An antibody Fv against a HicA family toxin, swap by swap

The target was a HicA family toxin from Hyphomicrobiales, part of a type II toxin-antitoxin system. The sequence used may represent just one domain.

Target sequence: MHNKRLEAFRNDPAGAWTPADFEITASQYAIKFRKVTGTHVVFTHPSVPNCVAIPMKAQVRSVHVKAFVAMVDLMDELDK

The site spanned the target's N-terminus (M1 to R5), a mostly helical stretch from I24 to A30, the loop bearing H45 and S47, and a helix near the C-terminus carrying L78 and D79. The binder was an antibody Fv with a heavy chain (HC) and a light chain (LC).

Starting design: VH: QVQLQQSGTELKKPGASVKISCKATGYTFTNFIMEWIKQRPGHGLEWIGEINLKNGEINYNENFKGKATFTANTSSNTVYMQLSSLTSEDSAVYYCARLSHSKYIKYWGQGTLVTVSA VL: DIVMTQSQKFMSTSVGDRVSVTCKASQNIYFFLAWYQEKPGQSPKTLIYSAETRESGVPDRFTGSASGTDFTLTITNVQSEDLAEYFCQQYGSLPYTFGGGTKLEIK

Co-folded model of the target and the binder:
């Protein structure tokens, strides 16, 4: 489809995803991210009003995967 | 439907200037970056620069500083590029192009042919 | 400035074939690479961004790939409407720069 990793996130939010998987995908969409003192990675974009904060754990929980996908989907909708 | 409508063909003499318009419809004009691209036969495509219509920031390719000037009229959803001191090297098709929020070009204008001849 | 090199200016192929258009960056541009298609008499159209991500509405027979600074646009099952010039562009570092283009002829 559009982006293989993004579609994999969408189709399997409970998968074995790491924070690094989101950092790579964020860069592909020009989404900025910063690490908050070893606790969270915060993803932001100037055109999206809400940020996405993902805890720095070995595996990212599905609720955070879905939030990240929703951020990208909003960007795609805004690009229309 | 997003549409970028450019002004028509320009025939100019060396030393003149030209102002090309690009009228945007189908989206919120002030949320996006508009770029300008030069296409010469045999020379490919050149990035002239961009104007961020959200914050007003302008970036020019160094090769076009002093040649190209970008302006915008937000009440008419139109961006402009003025080319000064025209030479035959400025003969080209010029495109306006709107970036996506992911920084790649998503929509292209139809192009404006500028011909500079003595 | 980052130089984008498309070493083949012209390519010829037949309907149903597989063809690959190549593009090389003079520096690391990560995945900030787009492919554009310009058909005769039409303005350019975006095919691929982020090196490998297909734009909405682009047929899946168009795929992008990357290895280091080498980028490839692959067209499988080539159709007559794929007659076009194909350009790569880096958008990772200002000034943004384009490859010289590759004209694809369909026999």
């Amino acid at each position: 489809m559009h982006n293989k990793r993004l579609e994999a996130f969408r189709n399997d939010p409970a998968g074995a995803w790491t924070p690094a998987d989101f950092e790579i995908t964020a860069s592909q969409y020009a989404i900025k991210f910063r690490k908050v003192t070893g606790t969270h990675v915060v993803f932001t974009h100037p055109s999206v009003p809400n940020c996405v904060a993902i805890p720095m754990k070995a595996q990212v929980r599905s609720v955070h995967v879905k939030a990240f996908v929703a951020m990208v989907d909003l960007m795609d909708e805004l690009d229309k | 439907q997003v549409q970028l409508q450019q002004s028509g063909t320009e025939l100019k003499k060396p030393g003149a200037s030209v102002k090309i318009s690009c009228k945007a419809t189908g989206y919120t004009f002030t949320n996006f970056i508009m770029e300008w691209i030069k296409q010469r036969p045999g020379h490919g495509l050149e990035w002239i620069g961009e104007i961020n219509l959200k914050n007003g920031e302008i970036n020019y390719n160094e090769n076009f500083k002093g040649k190209a000037t970008f302006t915008a009229n937000t009440s008419s959803n139109t961006v402009y590029m003025q080319l000064s001191s025209l030479t035959s090297e400025d003969s080209a098709v010029y495109y306006c192009a709107r970036l996506s929020h992911s920084k790649y070009i998503k929509y292209w204008g139809q192009g404006t042919l500028v011909t500079v001849s003595a | 400035d980052i130089v984008m090199t498309q070493s083949q200016k012209f390519m010829s192929t037949s309907v149903g074939d597989r063809v690959s258009v190549t593009c090389k960056a003079s520096q690391n541009i990560y995945f900030f690479l787009a492919w554009y298609q310009e058909k005769p008499g039409q303005s350019p159209k975006t095919l691929i961004y982020s090196a490998e991500t297909r734009e909405s509405g682009v047929p899946d027979r168009f795929t992008g790939s990357a290895s280091g600074t080498d980028f490839t646009l692959t067209i499988t099952n080539v159709q007559s409407e794929d007659l076009a010039e194909y350009f790569c562009q880096q958008y990772g570092s200002l000034p943004y720069t384009f490859g010289g283009g590759t004209k694809l002829e369909i026999k």

None of these antibodies was made or assayed; every structure and outcome here was computed. Numbering runs sequentially along each chain. Antibody residues carry HC or LC, and residues without a prefix belong to the target.

At the start, HC H101 in CDR-H3 reached H45, S47, L78 and D79, while the light chain lay against the N-terminus and S27 to Y29. Each candidate was built on the working design, the best so far, and compared with it.

The first candidate combined HC Y27L, HC R98F and LC F31Q, and the modelled interface deteriorated. HC R98 had hydrogen-bonded to the D79 backbone, LC F31 had rested against S27 and Q28, and HC Y27 had grazed K80. The new complex could not be placed reliably. Phenylalanine cannot donate arginine's hydrogen bond and glutamine lacks a broad ring, so either loss may have mattered.

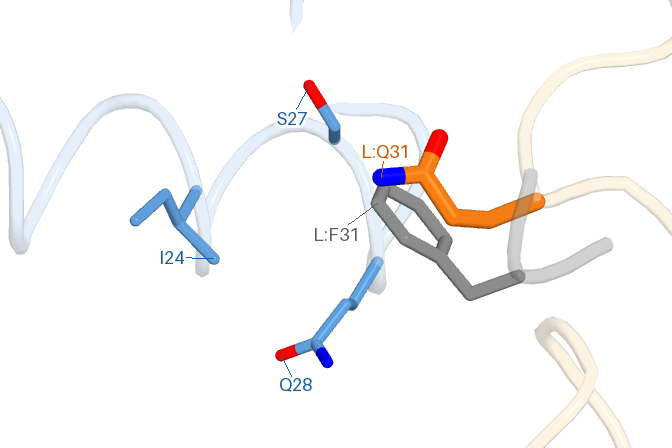
LC F31Q beside target I24, S27 and Q28, with the old side chain gray, the new one orange and the target's residues blue. In every panel, a dashed line is a polar contact in that particular model; the description keeps to bonds found in a majority of the models.

With HC G26Q, LC S50H and LC S56Y, the modelled interface deteriorated sharply. LC S50, in CDR-L2, had sat against Q28 and hydrogen-bonded to its backbone, whereas HC G26 only brushed K80 and LC S56 had no steady partner. No dependable binding geometry emerged. Crowding by the histidine was plausible, though the swaps could not be separated.

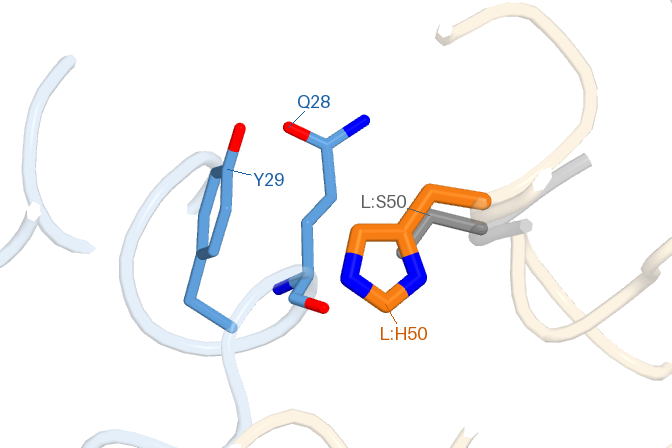
LC S50H near target Q28 and Y29.

LC F32M with LC T53N left the modelled interface essentially unchanged. Methionine skimmed S27 just as phenylalanine had. In CDR-L2, LC N53 still lay against H2 and N3 but lacked the threonine's hydrogen bond to N3, suggesting that this bond contributed little. The starting design stayed in place.

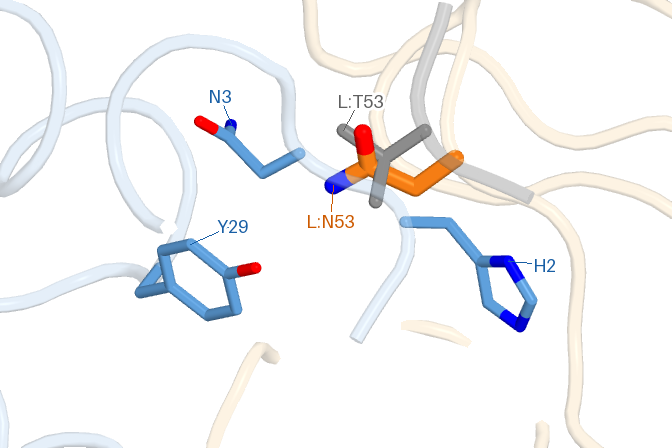
LC T53N near target H2, N3 and Y29.

A large deterioration in the modelled interface followed HC F32R, HC K54Y and LC S50V. The original residues had, respectively, leaned on D79 and hydrogen-bonded to the backbones of P46 and Q28. Arginine beside an aspartate might seem attractive, but the model found no convincing arrangement in which to judge it. Valine both removed a hydroxyl and added branching next to Q28.

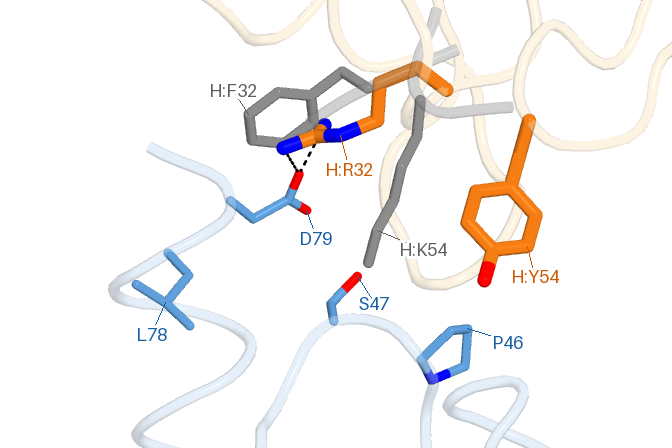
HC F32R and HC K54Y with target P46, S47, L78 and D79.

LC R54H, alone, made no appreciable difference to the modelled interface. This CDR-L2 residue had bonded to H2 backbone to backbone, and the histidine preserved that link with some further backbone hydrogen bonding. Main-chain contacts can often survive a change of side chain. The swap was not kept.

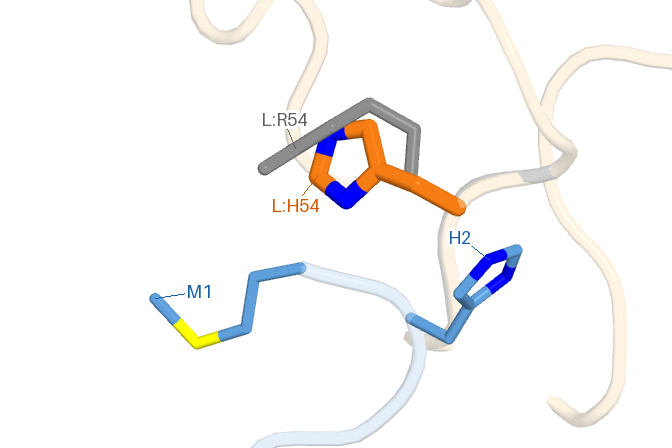
LC R54H beside target M1 and H2.

The next candidate carried HC G26Y, HC S100V and HC Y107D, and its modelled interface deteriorated. In CDR-H3, HC V100 pressed more closely on D79 than serine had, and HC H101 gained a hydrogen bond to D79. However, HC Y26 and HC D107 lost their predecessors' light touches on the C-terminus, HC F32 and HC K106 came off D79, and HC S102 lost its bond to the Y29 backbone. Placing an aspartate near the acidic D79 may have contributed.

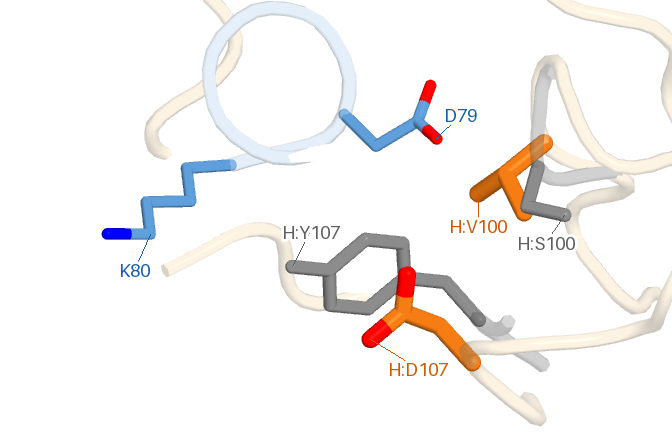
HC S100V and HC Y107D near target D79 and K80.

LC S50Y was tried by itself, and the modelled interface deteriorated severely. Where serine had fitted against Q28 and bonded to its backbone, tyrosine left the complex without a trustworthy position. This one swap sufficed to disrupt the prediction. Together with the histidine and valine candidates, it suggested very little room at LC position 50.

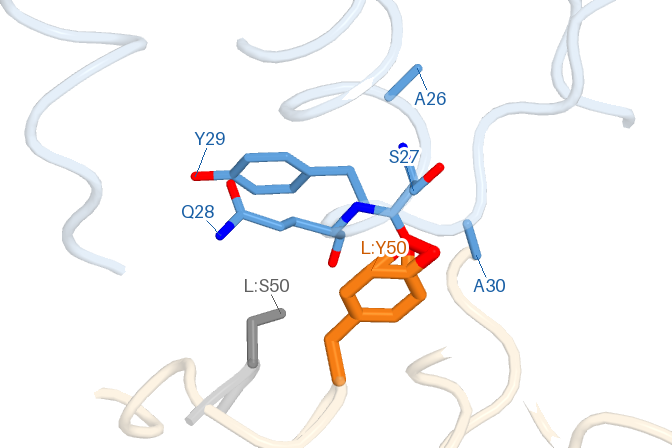
LC S50Y with target residues A26 to A30.

For HC H101Y, LC S50H and LC R54Q, the modelled interface again deteriorated greatly. HC H101 had hydrogen-bonded to S47, used its backbone to bond with H45 and D79, and nestled against L78. LC S50 had engaged Q28, and LC R54 the H2 backbone. The new placement was too uncertain to read. Because LC position 50 was also enlarged, the result could not be pinned on the tyrosine.

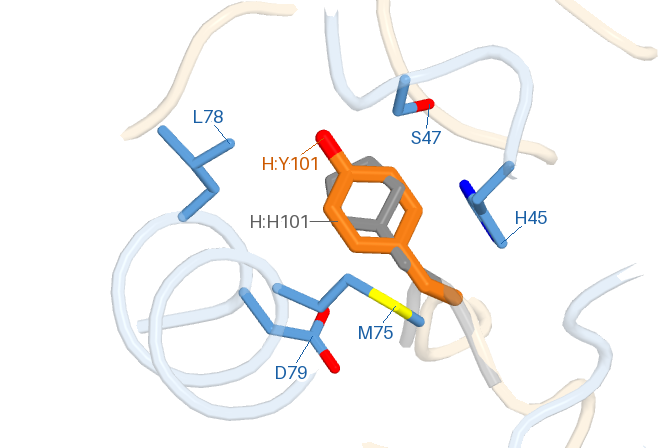
HC H101Y among target H45, S47, M75, L78 and D79.

The modelled interface held steady with LC I29V. Neither residue at this CDR-L1 position touched the target consistently, so trimming a carbon had little to act on. The working design was still the starting one.

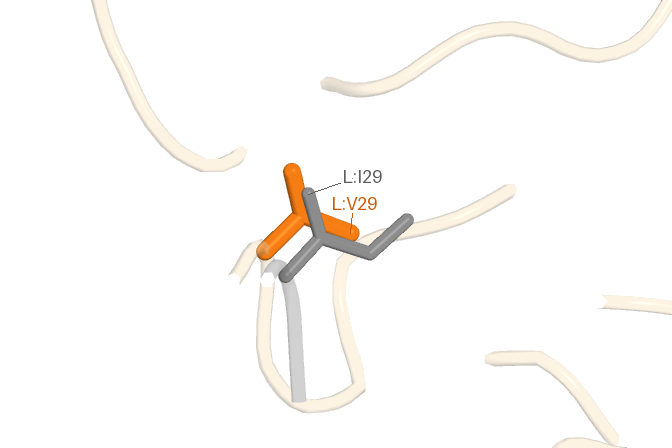
LC I29V, with no target residue near enough to be drawn.

Pairing LC F32M with LC T53I improved the modelled interface. The methionine again only skimmed S27. LC I53 gave up the threonine's contact with H2 and hydrogen bond to N3, and instead lay across N3, Q28 and Y29, while LC E52 gained a hydrogen bond to Q28. Since LC F32M had been neutral alongside asparagine, the isoleucine made the difference between those candidates, probably by covering the Y29 ring and neighboring side chains with nonpolar surface. Both swaps entered the working design.

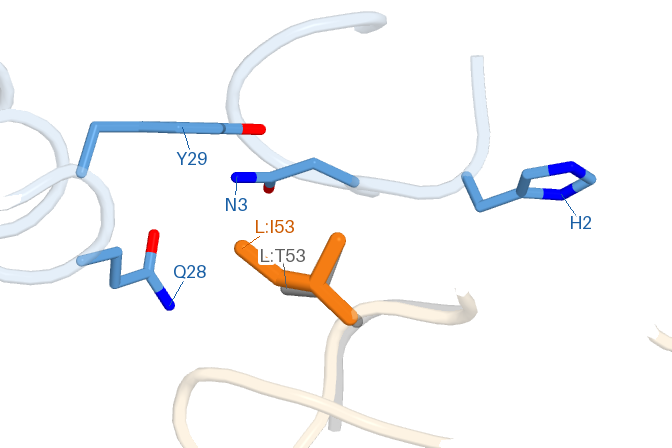
LC T53I with target H2, N3, Q28 and Y29.

When LC F31M and LC Y49I were added, the modelled interface deteriorated. LC F31 in CDR-L1 had rested on Q28, but methionine found no steady partner. The framework residue LC Y49 had lain against Y29, whereas isoleucine met M1 instead. LC S50 also lost its bond to the Q28 backbone. The two rings seemed to support this patch, although their shares were unresolved.

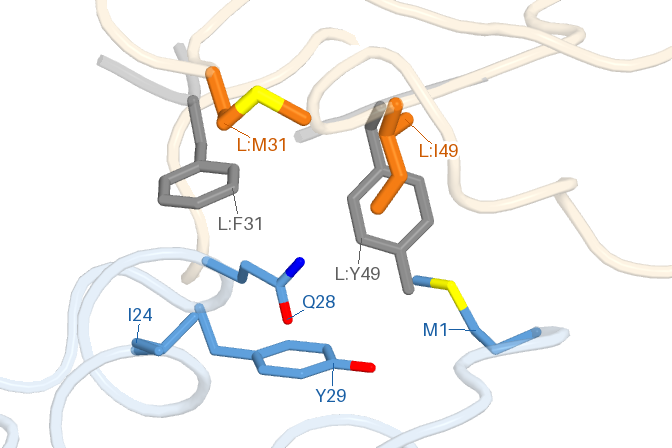
LC F31M and LC Y49I with target M1, I24, Q28 and Y29.

HC Y107F and LC R54K brought no real change to the modelled interface. Without the hydroxyl, HC F107 still brushed D79 but no longer K80. Lysine lay against H2 as arginine did in the working design, and HC K103 picked up contact with A30. Neither conservative swap was carried forward.

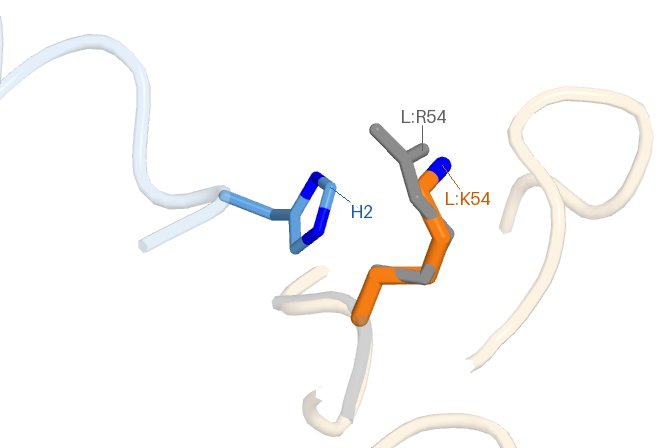
LC R54K beside target H2.

Next came LC S50G, which improved the modelled interface. The serine's contacts with Q28 gave way to a hydrogen bond from the glycine's own backbone. Elsewhere, LC E52 formed a salt bridge with R5, and both HC K103 and LC M32 settled against A30, although HC H101 stopped resting on H45. Removing the side chain probably let the surfaces approach more closely, consistent with the trouble seen with every larger residue here. The glycine joined the working design.

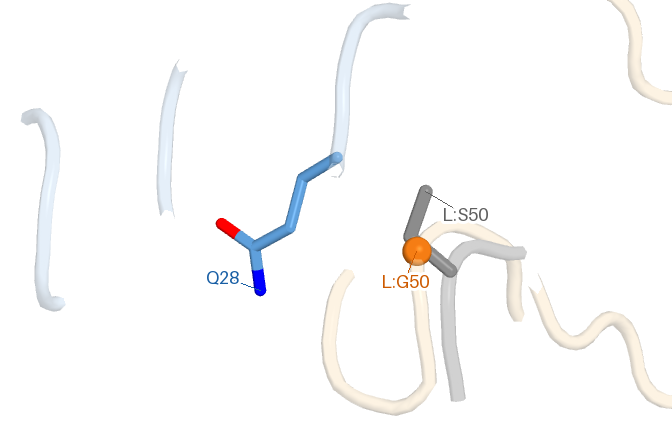
LC S50G beside target Q28.

After HC Y104F, HC Y107W and LC S56N, the modelled interface was about as good as before. HC position 104 remained out of steady contact, and LC N56 just reached H2. Tryptophan made fuller contact with D79 than tyrosine had, but HC F32 and HC R98 both lost their hold on that residue. The gain and losses may have cancelled, and the swaps were dropped.

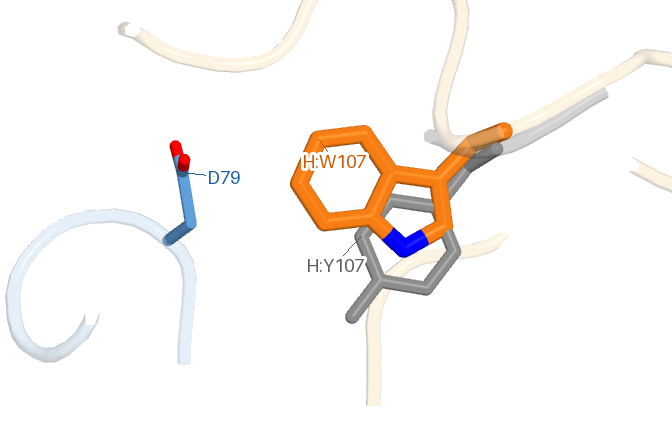
HC Y107W beside target D79.

Under LC M32N, LC G50S and LC I53T, the modelled interface deteriorated markedly. The asparagine lost the methionine's contact with A30, while the restored serine and threonine resumed their original hydrogen bonds to Q28 and N3. HC H101 regained H45, but LC E52 lost both R5 and Q28, and LC F31 came away from I24. Undoing the earlier gains probably explained much of this, with the asparagine's part unknown.

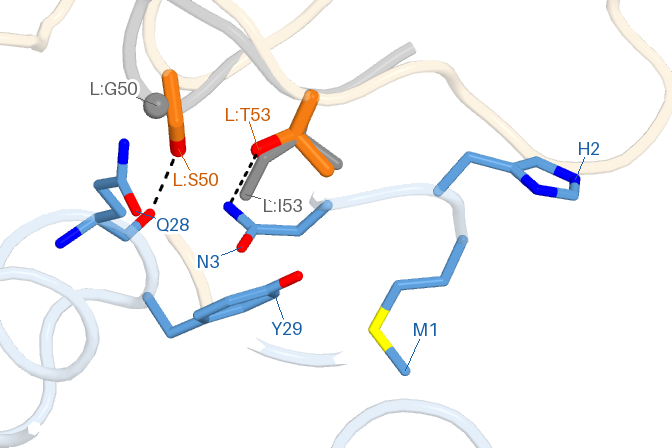
LC I53T and LC G50S with target M1, H2, N3, Q28 and Y29.

The combination of LC Y30Q, LC M32Q and LC Y91F improved the modelled interface. The swapped residues did little directly: LC Q30 grazed S27 as tyrosine had, LC Q32 traded firmer contact with A30 for light touches on S27 and A30, and LC F91 in CDR-L3 lost a faint contact with Q28. Elsewhere, HC S100 gained a hydrogen bond to D79 and the LC F31 backbone gained one to S27, while HC S102 lost its bond to Y29. A small repositioning may have been responsible, but the contacts singled out no swap. All three were kept.

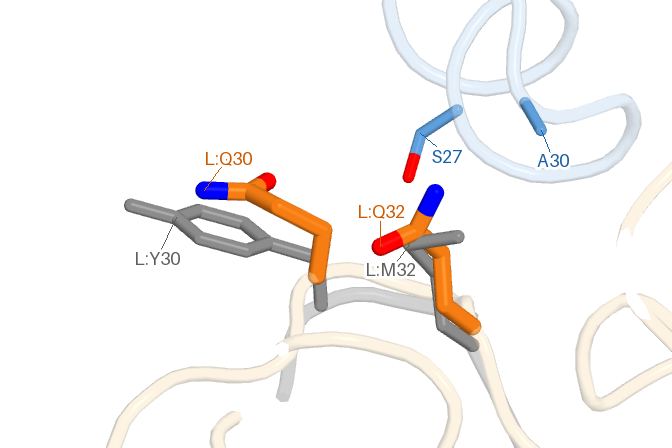
LC M32Q and LC Y30Q near target S27 and A30.

LC S56R neither improved nor weakened the modelled interface appreciably. Serine at this edge of CDR-L2 had just brushed M1, and arginine found no lasting partner, so the working design stood.

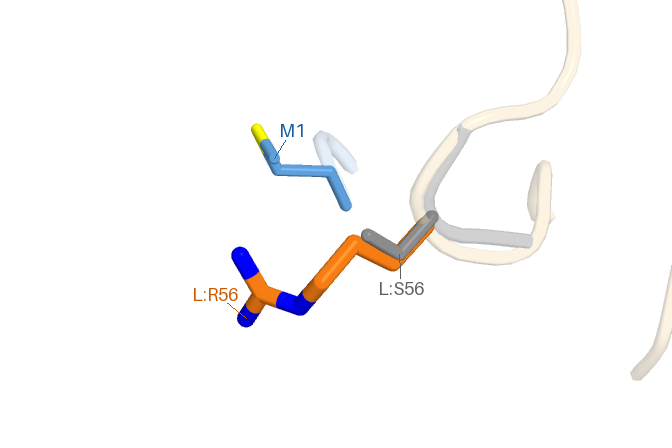
LC S56R near target M1.

The best design overall therefore carried LC Y30Q, LC F32Q, LC S50G, LC T53I and LC Y91F, with its heavy chain unaltered. Its interface was predicted with confidence and was greatly improved over the start.

Final design: VH: QVQLQQSGTELKKPGASVKISCKATGYTFTNFIMEWIKQRPGHGLEWIGEINLKNGEINYNENFKGKATFTANTSSNTVYMQLSSLTSEDSAVYYCARLSHSKYIKYWGQGTLVTVSA VL: DIVMTQSQKFMSTSVGDRVSVTCKASQNIQFQLAWYQEKPGQSPKTLIYGAEIRESGVPDRFTGSASGTDFTLTITNVQSEDLAEYFCQQFGSLPYTFGGGTKLEIK

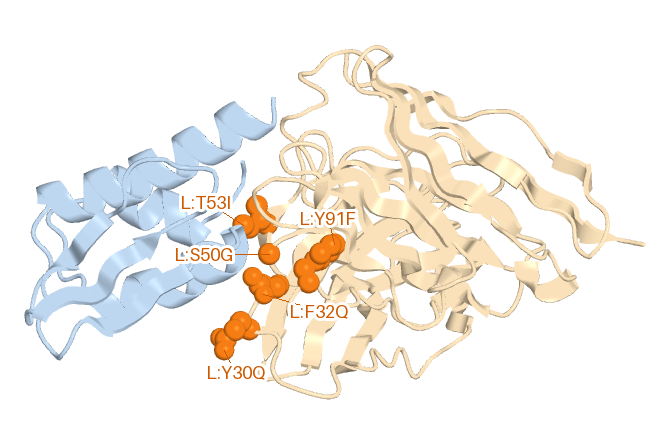
The whole final complex, with the target pale blue, the binder pale orange and side chains that differ from the start as orange spheres.

Taken together, the predictions favored a close fit around target Q28 and Y29. That meant glycine at LC position 50, nonpolar isoleucine at LC position 53 and, on joint evidence, the aromatic rings of LC F31 and LC Y49. The acidic LC E52 complemented R5 and bonded to Q28, though it was never varied. On the other side, the favored designs kept HC H101 against S47, L78 and D79, with HC F32 and the hydrogen-bond donors HC R98 and HC S100 around D79; none of these was tested alone. The swaps tried singly at LC positions 29, 54 and 56 made little difference. The predictions argued most strongly against bulk at LC position 50, and more tentatively against removing the rings beside Q28 and Y29 or bringing negative charge near D79.